# Shaping a minibinder against a rubrerythrin domain protein

The target is a rubrerythrin diiron-binding domain-containing protein from unclassified Gammaproteobacteria, and its sequence here may cover just one domain. The binding site spans several helices and nearby loops, mixing nonpolar patches with polar and charged side chains.

Target sequence: MQKIPSYVQSLNNLANAELGGQQLFEKWAEKTSNIKLRDVLRFVAVREAEHSWAFRKRLEELGFCMETSPNPAVKKLKRLMASRATDEEKFQAFGIGVKSKSPDGPDGLLRLLADTSIDPQTGSLLGRFICEERDSGRRLVKAYRALKREQNRKKK

Starting minibinder, 79 residues: MNLNEMTPEELKKFVKNAPDFDYFQLYFTQQMLLEKLASSKKKNGSGSKETKELKEIIKEFEKFLDKRFERVDKKDKKR

The predicted pose of the binder on its target:
């Protein structure tokens, strides 16, 4: 009988984190009246869904099932995204446009990639998803900057 | 610094930054703290010094998160 790979819990956490991201962006997209922001949010939500599904599939290939892991922070954030809070408040709650003081930040994907026990197939997924996560971040920052420019024009 | 290798003192300082965390920082910090708590309960017991310290850190993390979400709570109170 083969030992359980050390990174299985990390894959489950990643699958759940990406599913949470999909759901948050979908709820936000449903509420915003800003059409360009909605398009960005929907694009990123699709990407988050694909990542979650890929991690779930990888878990099943390794002989495990994705298990839901409750996350109180995500529950609170989901409630905010479904609320009448402004787009700027939602950006701030999600962490875009907020200065991070943490030097180590969320390193789940990078930490897994550095794990020498990780199989090549899982490593390939992580490499692709790191690039896609960085691109998603750039798109969200660009959308935030566009929102701020629109607000500044209105205040003139 | 690796969250799994932080001392309780380092974790206390780290969670004070929760108002500034992005989504993945929020998610993985929450999950790591919950996993550490579960492990400590199993290894050291629910009433141990180690477990109580983790519970306090989790409470502090949640307090800092609440500052971040305060606007939603105010809107809900108007109802």
């Amino acid at each position: 009988m083969q030992k359980i790979p050390s990174y299985v819990q990390s894959l489950n956490n990643l699958a759940n984190a990406e599913l949470g991201g999909q759901q948050l962006f979908e709820k936000w997209a449903e509420k915003t009246s800003n059409i360009k922001l909605r398009d960005v949010l929907r694009f990123v939500a699709v990407r988050e869904a694909e990542h979650s599904w890929a991690f779930r599939k990888r878990l099943e290939e390794l002989g495990f099932c994705m298990e839901t892991s409750p996350n109180p922070a995500v529950k609170k954030l989901k409630r905010l995204m479904a609320s009448r809070a402004t787009d700027e408040e939602k950006f701030q709650a999600f962490g875009i446009g907020v200065k991070s003081k943490s030097p180590d930040g969320p390193d789940g994907l990078l930490r897994l990639l550095a794990d020498t026990s990780i199989d090549p197939q899982t490593g390939s997924l992580l490499g692709r998803f790191i690039c896609e996560e960085r691109d998603s971040g750039r798109r969200l920052v660009k959308a935030y900057r566009a929102l701020k420019r629109e607000q500044n024009r209105k205040k003139k | 610094m690796n969250l799994n290798e932080m001392t309780p003192e380092e974790l206390k300082k780290f969670v004070k930054n929760a108002p500034d965390f992005d989504y993945f920082q929020l998610y993985f910090t929450q999950q790591m703290l919950l996993e550490k708590l579960a492990s400590s309960k199993k290894k050291n017991g629910s009433g141990s010094k180690e477990t109580k310290e983790l519970k306090e850190i989790i409470k502090e993390f949640e307090k800092f998160l609440d500052k971040r979400f305060e606007r939603v709570d105010k809107k809900d109170k108007k109802r």

At the outset, binder helix 2 lies against target Asn13, Ala17 and Asn71, while helix 3 runs past target Ala73, Lys76 and Ala93. Target residues are always marked as such; all others belong to the binder. Each step mutates the best design so far, called the parent. All structures and changes in binding come from computation, not experiment.

## 1. What does p.Tyr27Ser + p.Val72Ile + p.Asp73Thr do?

Prediction: The mutations are expected to be beneficial, and the variant becomes the parent.

In helix 2, Ser27 gives up tyrosine's packing against target Asn16, Ala17, Asn71 and Val74, but keeps the backbone hydrogen bond to target Asn71. Phe28 now reaches target Ala17, and Gln31 trades its bond to target Asn71 for one to the backbone of target Asn13. In helix 3, the larger Ile72 adds target Ala93 to its contact with target Leu80, while Thr73 has no steady partner. Removing the ring may let its neighbors settle, but no mutation is isolated.

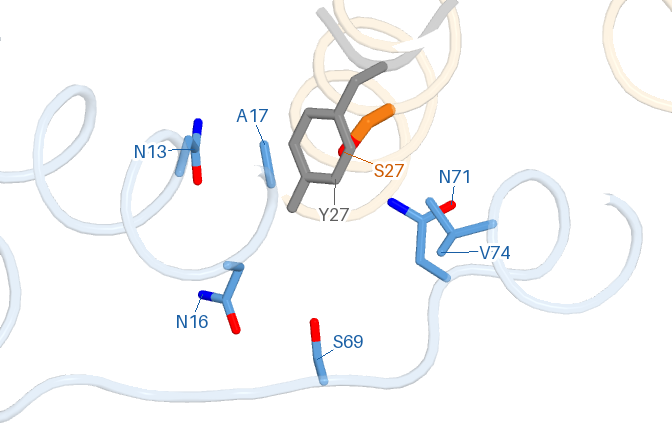
The p.Tyr27Ser site, with the old side chain gray, the new one orange, and target residues including Asn13, Ala17 and Asn71 blue. Throughout, dashed lines are the polar contacts of just the one model drawn; the text counts only contacts that most of the models share.

## 2. How does p.Asp22Gly + p.Glu35Gln + p.Arg68Ala + p.Lys75Glu fare?

Prediction: A strongly deleterious effect is predicted, so the parent stays.

Ala68 cannot make arginine's hydrogen bond to the backbone of target Ala93. Glu75 only grazes target Glu89, plausibly because like charges repel, and Gln35 switches from target Gln9 to target Asn13. Gly22 may loosen the loop before helix 2. The binder shifts, and Tyr23 loses its bonds to the backbone of target Ala17 and Gly21.

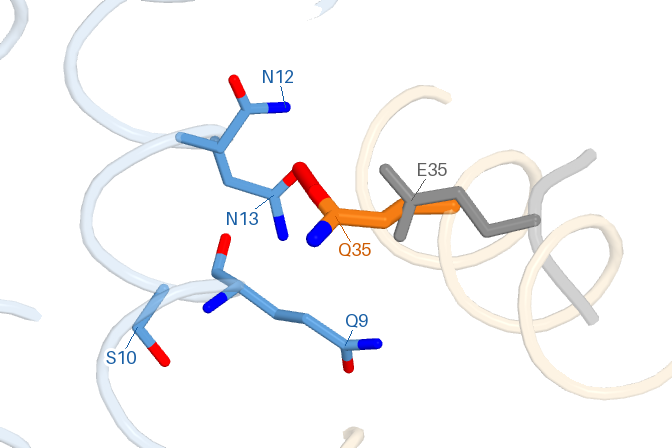
The p.Glu35Gln site beside target Gln9 and Asn13.

## 3. What follows from p.Asn2Glu + p.Glu62Leu?

Prediction: This pair is predicted to be beneficial and is carried forward.

Glu62 has no lasting target contact, whereas Leu62 rests against target Pro72, Ala73 and Lys76. Leucine plausibly suits this patch of proline ring, methyl group and lysine's hydrocarbon stem. Leu26 also gains contact with target Ala73 and Val74. Glu2 only brushes target Arg111, though it may contribute.

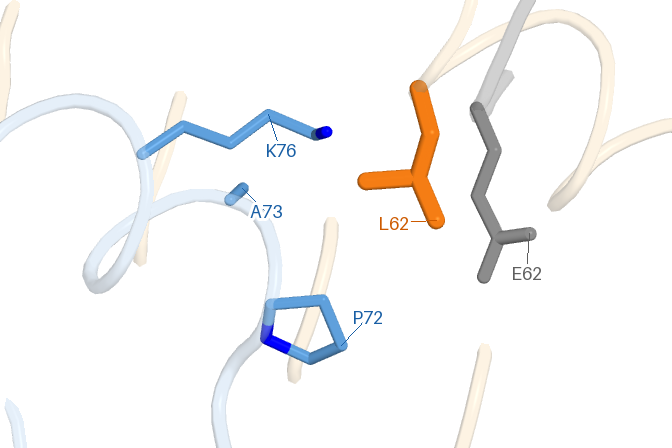
The p.Glu62Leu site with target Pro72, Ala73 and Lys76.

## 4. What about p.Ala38Lys + p.Arg68Ala + p.Phe69Leu?

Prediction: The set is predicted to be roughly neutral and is not kept.

Ala68 drops the bonds to the backbone of target Gln92 and Ala93. Leu69 leaves target Leu77 and Ala93 but reaches target Arg79, and Lys38 stays off the interface. As the binder repositions, Leu65 meets target Lys76 and Leu77, which may offset the losses.

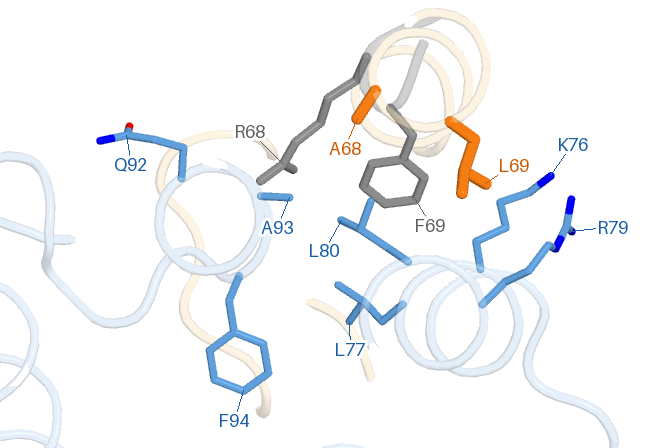
The p.Phe69Leu + p.Arg68Ala sites near target Lys76, Leu80 and Ala93.

## 5. What happens with p.Phe21Met + p.Gln25Glu + p.Glu35Gln?

Prediction: Together they are predicted to be strongly deleterious, and the parent stands.

Glu25 introduces a charge and loses glutamine's contact with target Ser102. Gln35 keeps the hydrogen bond to target Asn13 but not to target Gln9, while residue 21 remains peripheral. Tyr23 also loses its hold on target Ala17, an indirect change that may matter more.

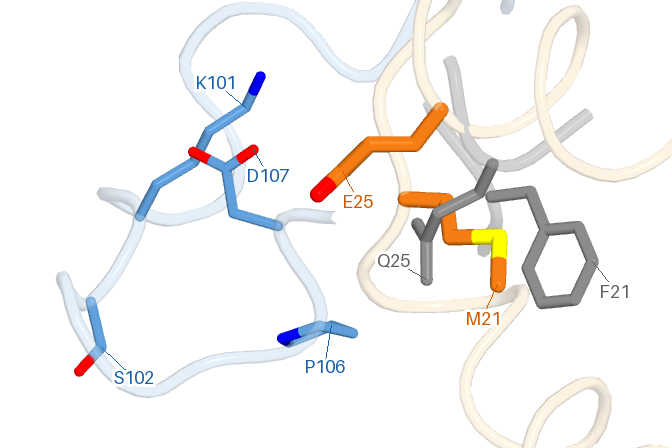
The p.Gln25Glu + p.Phe21Met sites with target Lys101, Ser102 and Pro106.

## 6. How does p.Leu62Phe + p.Arg68Lys compare?

Prediction: The pair is modelled as strongly deleterious and is discarded.

In the parent, Leu62 sits on target Pro72, Ala73 and Lys76, and Arg68 bonds to the backbone of target Gln92 and Ala93. The variant cannot be placed reliably, so its contacts are unknown. Phenylalanine may be too bulky, and lysine offers fewer hydrogen-bonding options than arginine.

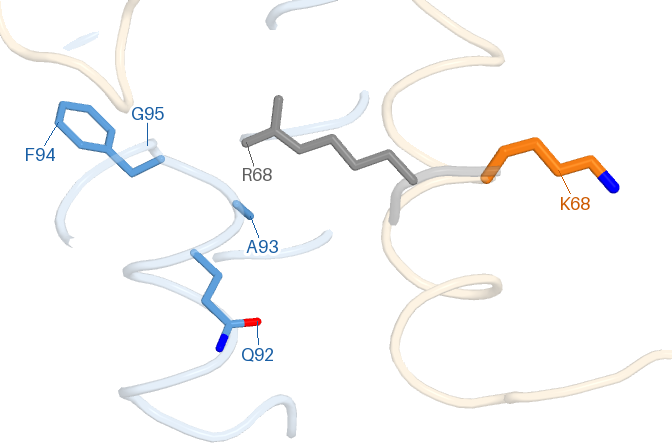
The p.Arg68Lys mutation laid onto the parent's pose, near target Gln92 and Ala93.

## 7. What does p.Phe24Tyr + p.Phe69Leu change?

Prediction: The predicted effect is deleterious, and neither mutation is kept.

Phe24 leans on target Glu133, while Tyr24 hydrogen-bonds to target Glu48 and Glu133 and touches target Phe94. Leu69 holds only target Lys76, losing target Leu77, Leu80 and Ala93. The new bonds may not repay the lost packing and the cost of stripping water from carboxylates.

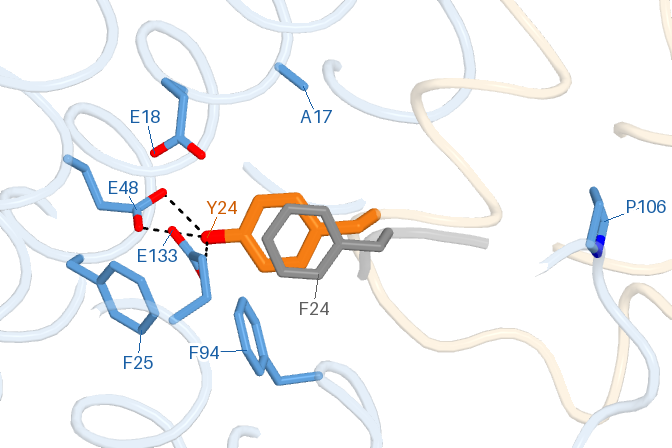
The p.Phe24Tyr site among target Glu48, Phe94 and Glu133.

## 8. What comes of p.Asp22Asn + p.Glu35His + p.Thr73Phe?

Prediction: This set is predicted to be strongly deleterious, leaving the parent in place.

Glu35 bonds to target Gln9 and Asn13 in the parent. Asp22 skims target Phe94, Gly95 and Ser100, and Thr73 skims target Leu80, Ala85 and Glu89. The mutations remove negative charge and add rings, but without a trustworthy arrangement for the variant, contacts cannot explain the result.

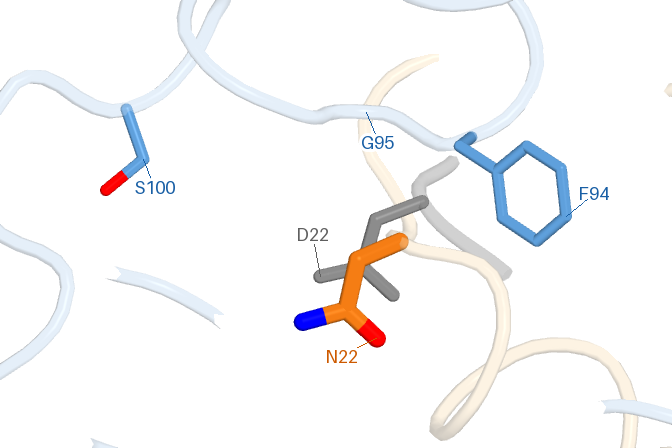
The p.Asp22Asn site beside target Phe94, Gly95 and Ser100.

## 9. How does p.Leu26His + p.Phe61Leu + p.Leu62Tyr do?

Prediction: The computed effect is strongly deleterious, and the parent remains.

Each original side chain touches target Ala73, with Leu26 also reaching target Val74. The variant's placement is uncertain, but polar rings may suit this nonpolar patch poorly. As in step 6, an aromatic residue at 62 could cause crowding.

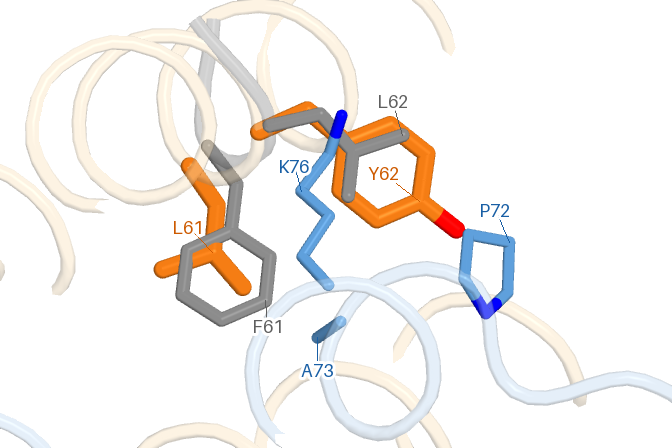
The p.Leu62Tyr + p.Phe61Leu mutations laid onto the parent's pose, with target Pro72, Ala73 and Lys76.

## 10. What is the effect of p.Glu5Asp + p.Leu34Asp + p.Glu35Gln?

Prediction: These mutations are predicted to be beneficial, giving a new parent.

Residue 5 stays off the interface, and Asp34, like leucine, only grazes target Pro70 and Pro72. Gln35 still touches target Gln9 but hydrogen-bonds only to target Asn13. Gln30 regains a bond to the backbone of target Ala73, while Leu26 loses its packing. Aspartate may suit a watery rim, but the contacts offer no clear explanation. Since Gln35 also appears in steps 2 and 5, its companions seem to matter.

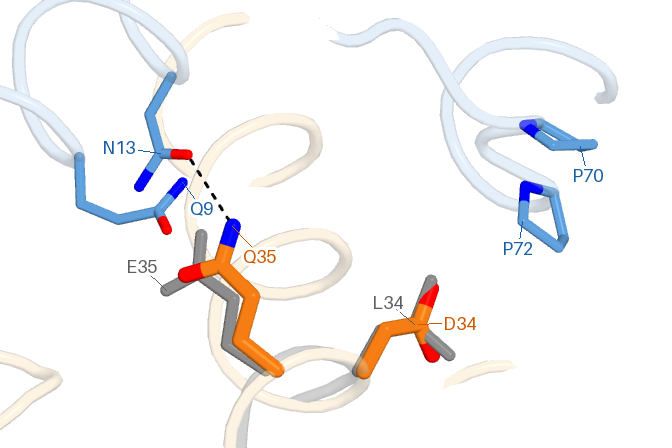
The p.Glu35Gln + p.Leu34Asp sites with target Gln9, Asn13, Pro70 and Pro72.

## 11. What about p.Phe14Tyr + p.Phe21Met + p.Phe28Met + p.Phe69Leu?

Prediction: A beneficial effect is expected, and all four pass into the parent.

In helix 1, Tyr14 gains contact with target Pro106, a common pairing of aromatic ring and proline. Met21 has no steady partner. Met28 keeps target Asn13 and Leu14 but releases target Ala17. Leu69 retains target Lys76, Leu80 and Ala93, while Leu26 takes over target Leu77. That handover may explain why Leu69 is accommodated better than in step 7.

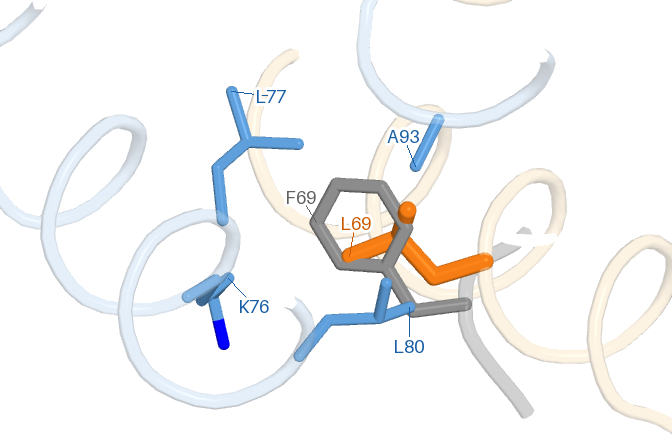
The p.Phe69Leu site facing target Lys76, Leu77, Leu80 and Ala93.

## 12. How does p.Leu26Met + p.Asp34Trp + p.Gln35Glu + p.Leu65His fare?

Prediction: The combination is predicted to be strongly deleterious and is dropped.

Met26 adds target Ala73 and Val74, Trp34 bonds to the backbone of target Pro70, and Glu35 recovers the bond to target Gln9. However, the more polar His65 loses target Lys76, and Gln30 and Phe61 release target Ala73. Disturbing that cluster may outweigh the additions.

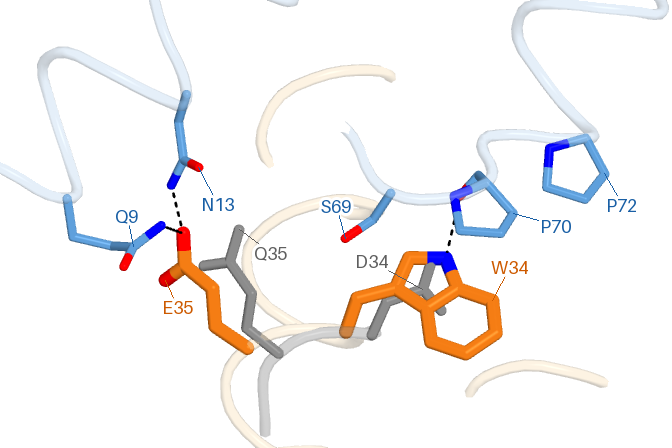
The p.Gln35Glu + p.Asp34Trp sites near target Gln9, Asn13 and Pro70.

## 13. What does p.Tyr23Phe + p.Gln31Glu + p.Gln35Leu do?

Prediction: It is expected to be deleterious, so the parent is retained.

Phe23 keeps most of tyrosine's packing, but without the hydroxyl it cannot bond to the backbone of target Ala17 and Gly21. Glu31 and Leu35 remain in contact with the target yet lose their hydrogen bonds to target Asn13. Every mutation removes a donor, suggesting that packing alone does not replace these bonds.

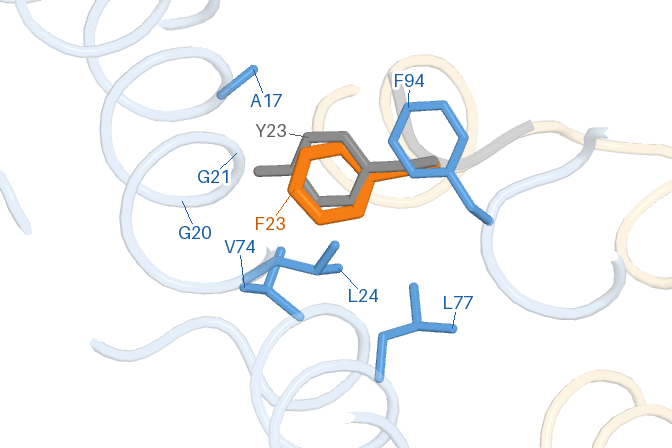
The p.Tyr23Phe site among target Ala17, Gly21, Leu24 and Phe94.

## 14. What follows from p.Asn17Gln + p.Asp20Leu?

Prediction: The pair is predicted to be about neutral, and the parent stays.

Gln17 loses asparagine's contact with target Ser102, and Leu20 keeps target Ser100 but lets go of target Lys101. These contacts with a polar loop may contribute little.

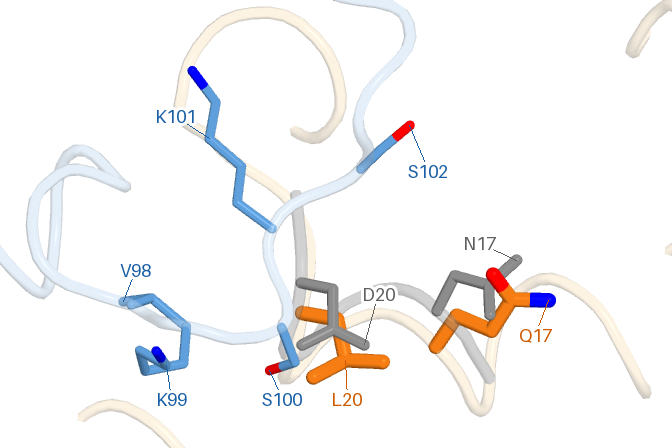
The p.Asp20Leu + p.Asn17Gln sites along target Val98 to Ser102.

## 15. How does p.Glu2Ser + p.Gln25Arg + p.Leu65Phe compare?

Prediction: Modelled as strongly deleterious, this set is not adopted.

Arg25 gains a hydrogen bond to target Ser102 and Phe65 reaches target Leu77, while Ser2 loses target Arg111. Leu26 comes off target Leu77, Ser27 loses its bond to target Asn71, and Gln30 stops packing against target Ala73. A ring at 65 may push helix 2 out of position.

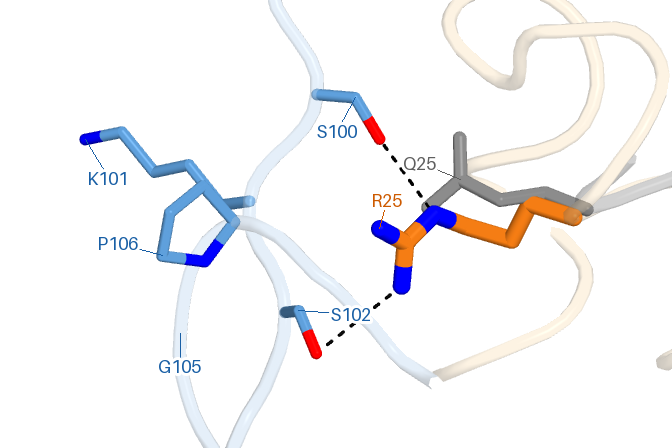
The p.Gln25Arg site beside target Ser102 and Pro106.

## 16. What happens with p.Met1Ile + p.Ser27Ala?

Prediction: An essentially neutral result is predicted, and the parent is unchanged.

Residue 1 has no stable target contact either way. Ala27 loses contact with target Ala17 but preserves the bond to target Asn71, which uses the binder's backbone. Serine's hydroxyl therefore appears dispensable.

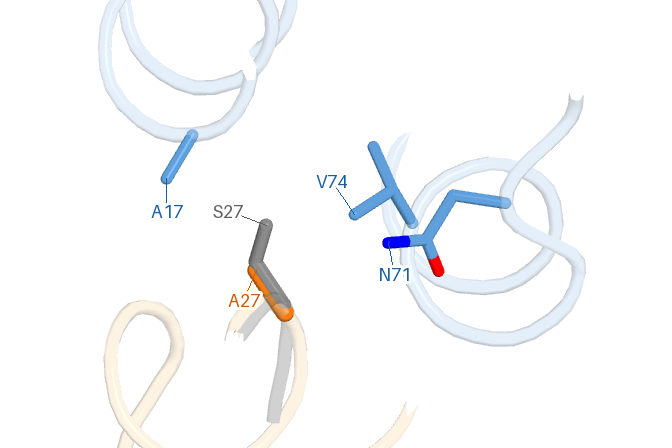
The p.Ser27Ala site with target Ala17, Asn71 and Val74.

## 17. What comes of p.Phe61His + p.Arg68Tyr?

Prediction: The pair is predicted to be strongly deleterious and is set aside.

His61 loses target Ala73, and Tyr68 fails to reproduce arginine's bonds to the backbone of target Gln92 and Ala93. Tyr23's backbone bond to target Phe94 and Gln30's bond to target Ala73 also vanish. Because step 4 tolerates losing Arg68, tyrosine's bulk or histidine's polarity may be responsible.

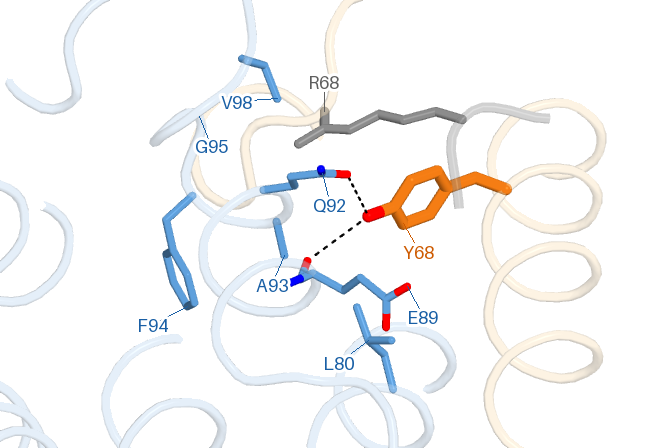
The p.Arg68Tyr site near target Glu89, Gln92 and Ala93.

## What the target asks of a binder

The best design comes from step 11 and also carries the mutations of steps 1, 3 and 10. It is predicted to bind far better than the start, with a confidently modelled interface.

Final sequence: MELNDMTPEELKKYVKNAPDMDYFQLSMTQQMLDQKLASSKKKNGSGSKETKELKEIIKEFLKFLDKRLERITKKDKKR

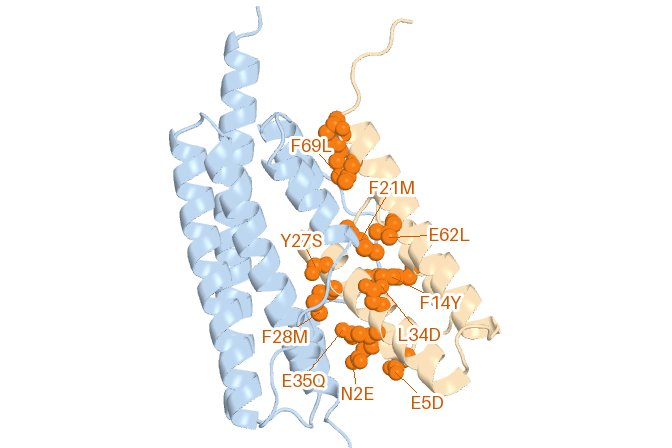
The final complex, with the target pale blue, the binder pale orange, and side chains that differ from the start as orange spheres.

Mutations always arrive in groups here, so preferences at single positions are inferences. On helix 2, the predictions favor tyrosine at 23, which packs against target Leu24, Val74 and Phe94 while bonding to the target backbone. They favor a small residue at 27, nonpolar residues at 24 and 28 against target Leu14, and hydrogen-bonding glutamines at 30 for target Ala73 and at 31 and 35 for target Asn13.

On helix 3, they favor nonpolar Phe61, Leu62 and Leu65 around target Ala73, with Leu69 and Ile72 meeting target Ala93. Asp66 forms a salt bridge with target Lys76, though no step tests it, and Arg68 bonds to the target backbone but appears dispensable in one setting.

The predictions disfavor combinations that put rings at 62 or 65, bring histidine against target Ala73, alter Gln25, or strip donors from 23, 31 and 35. New contacts that come at the expense of Tyr23's hydrogen bonds are consistently predicted to be a poor trade.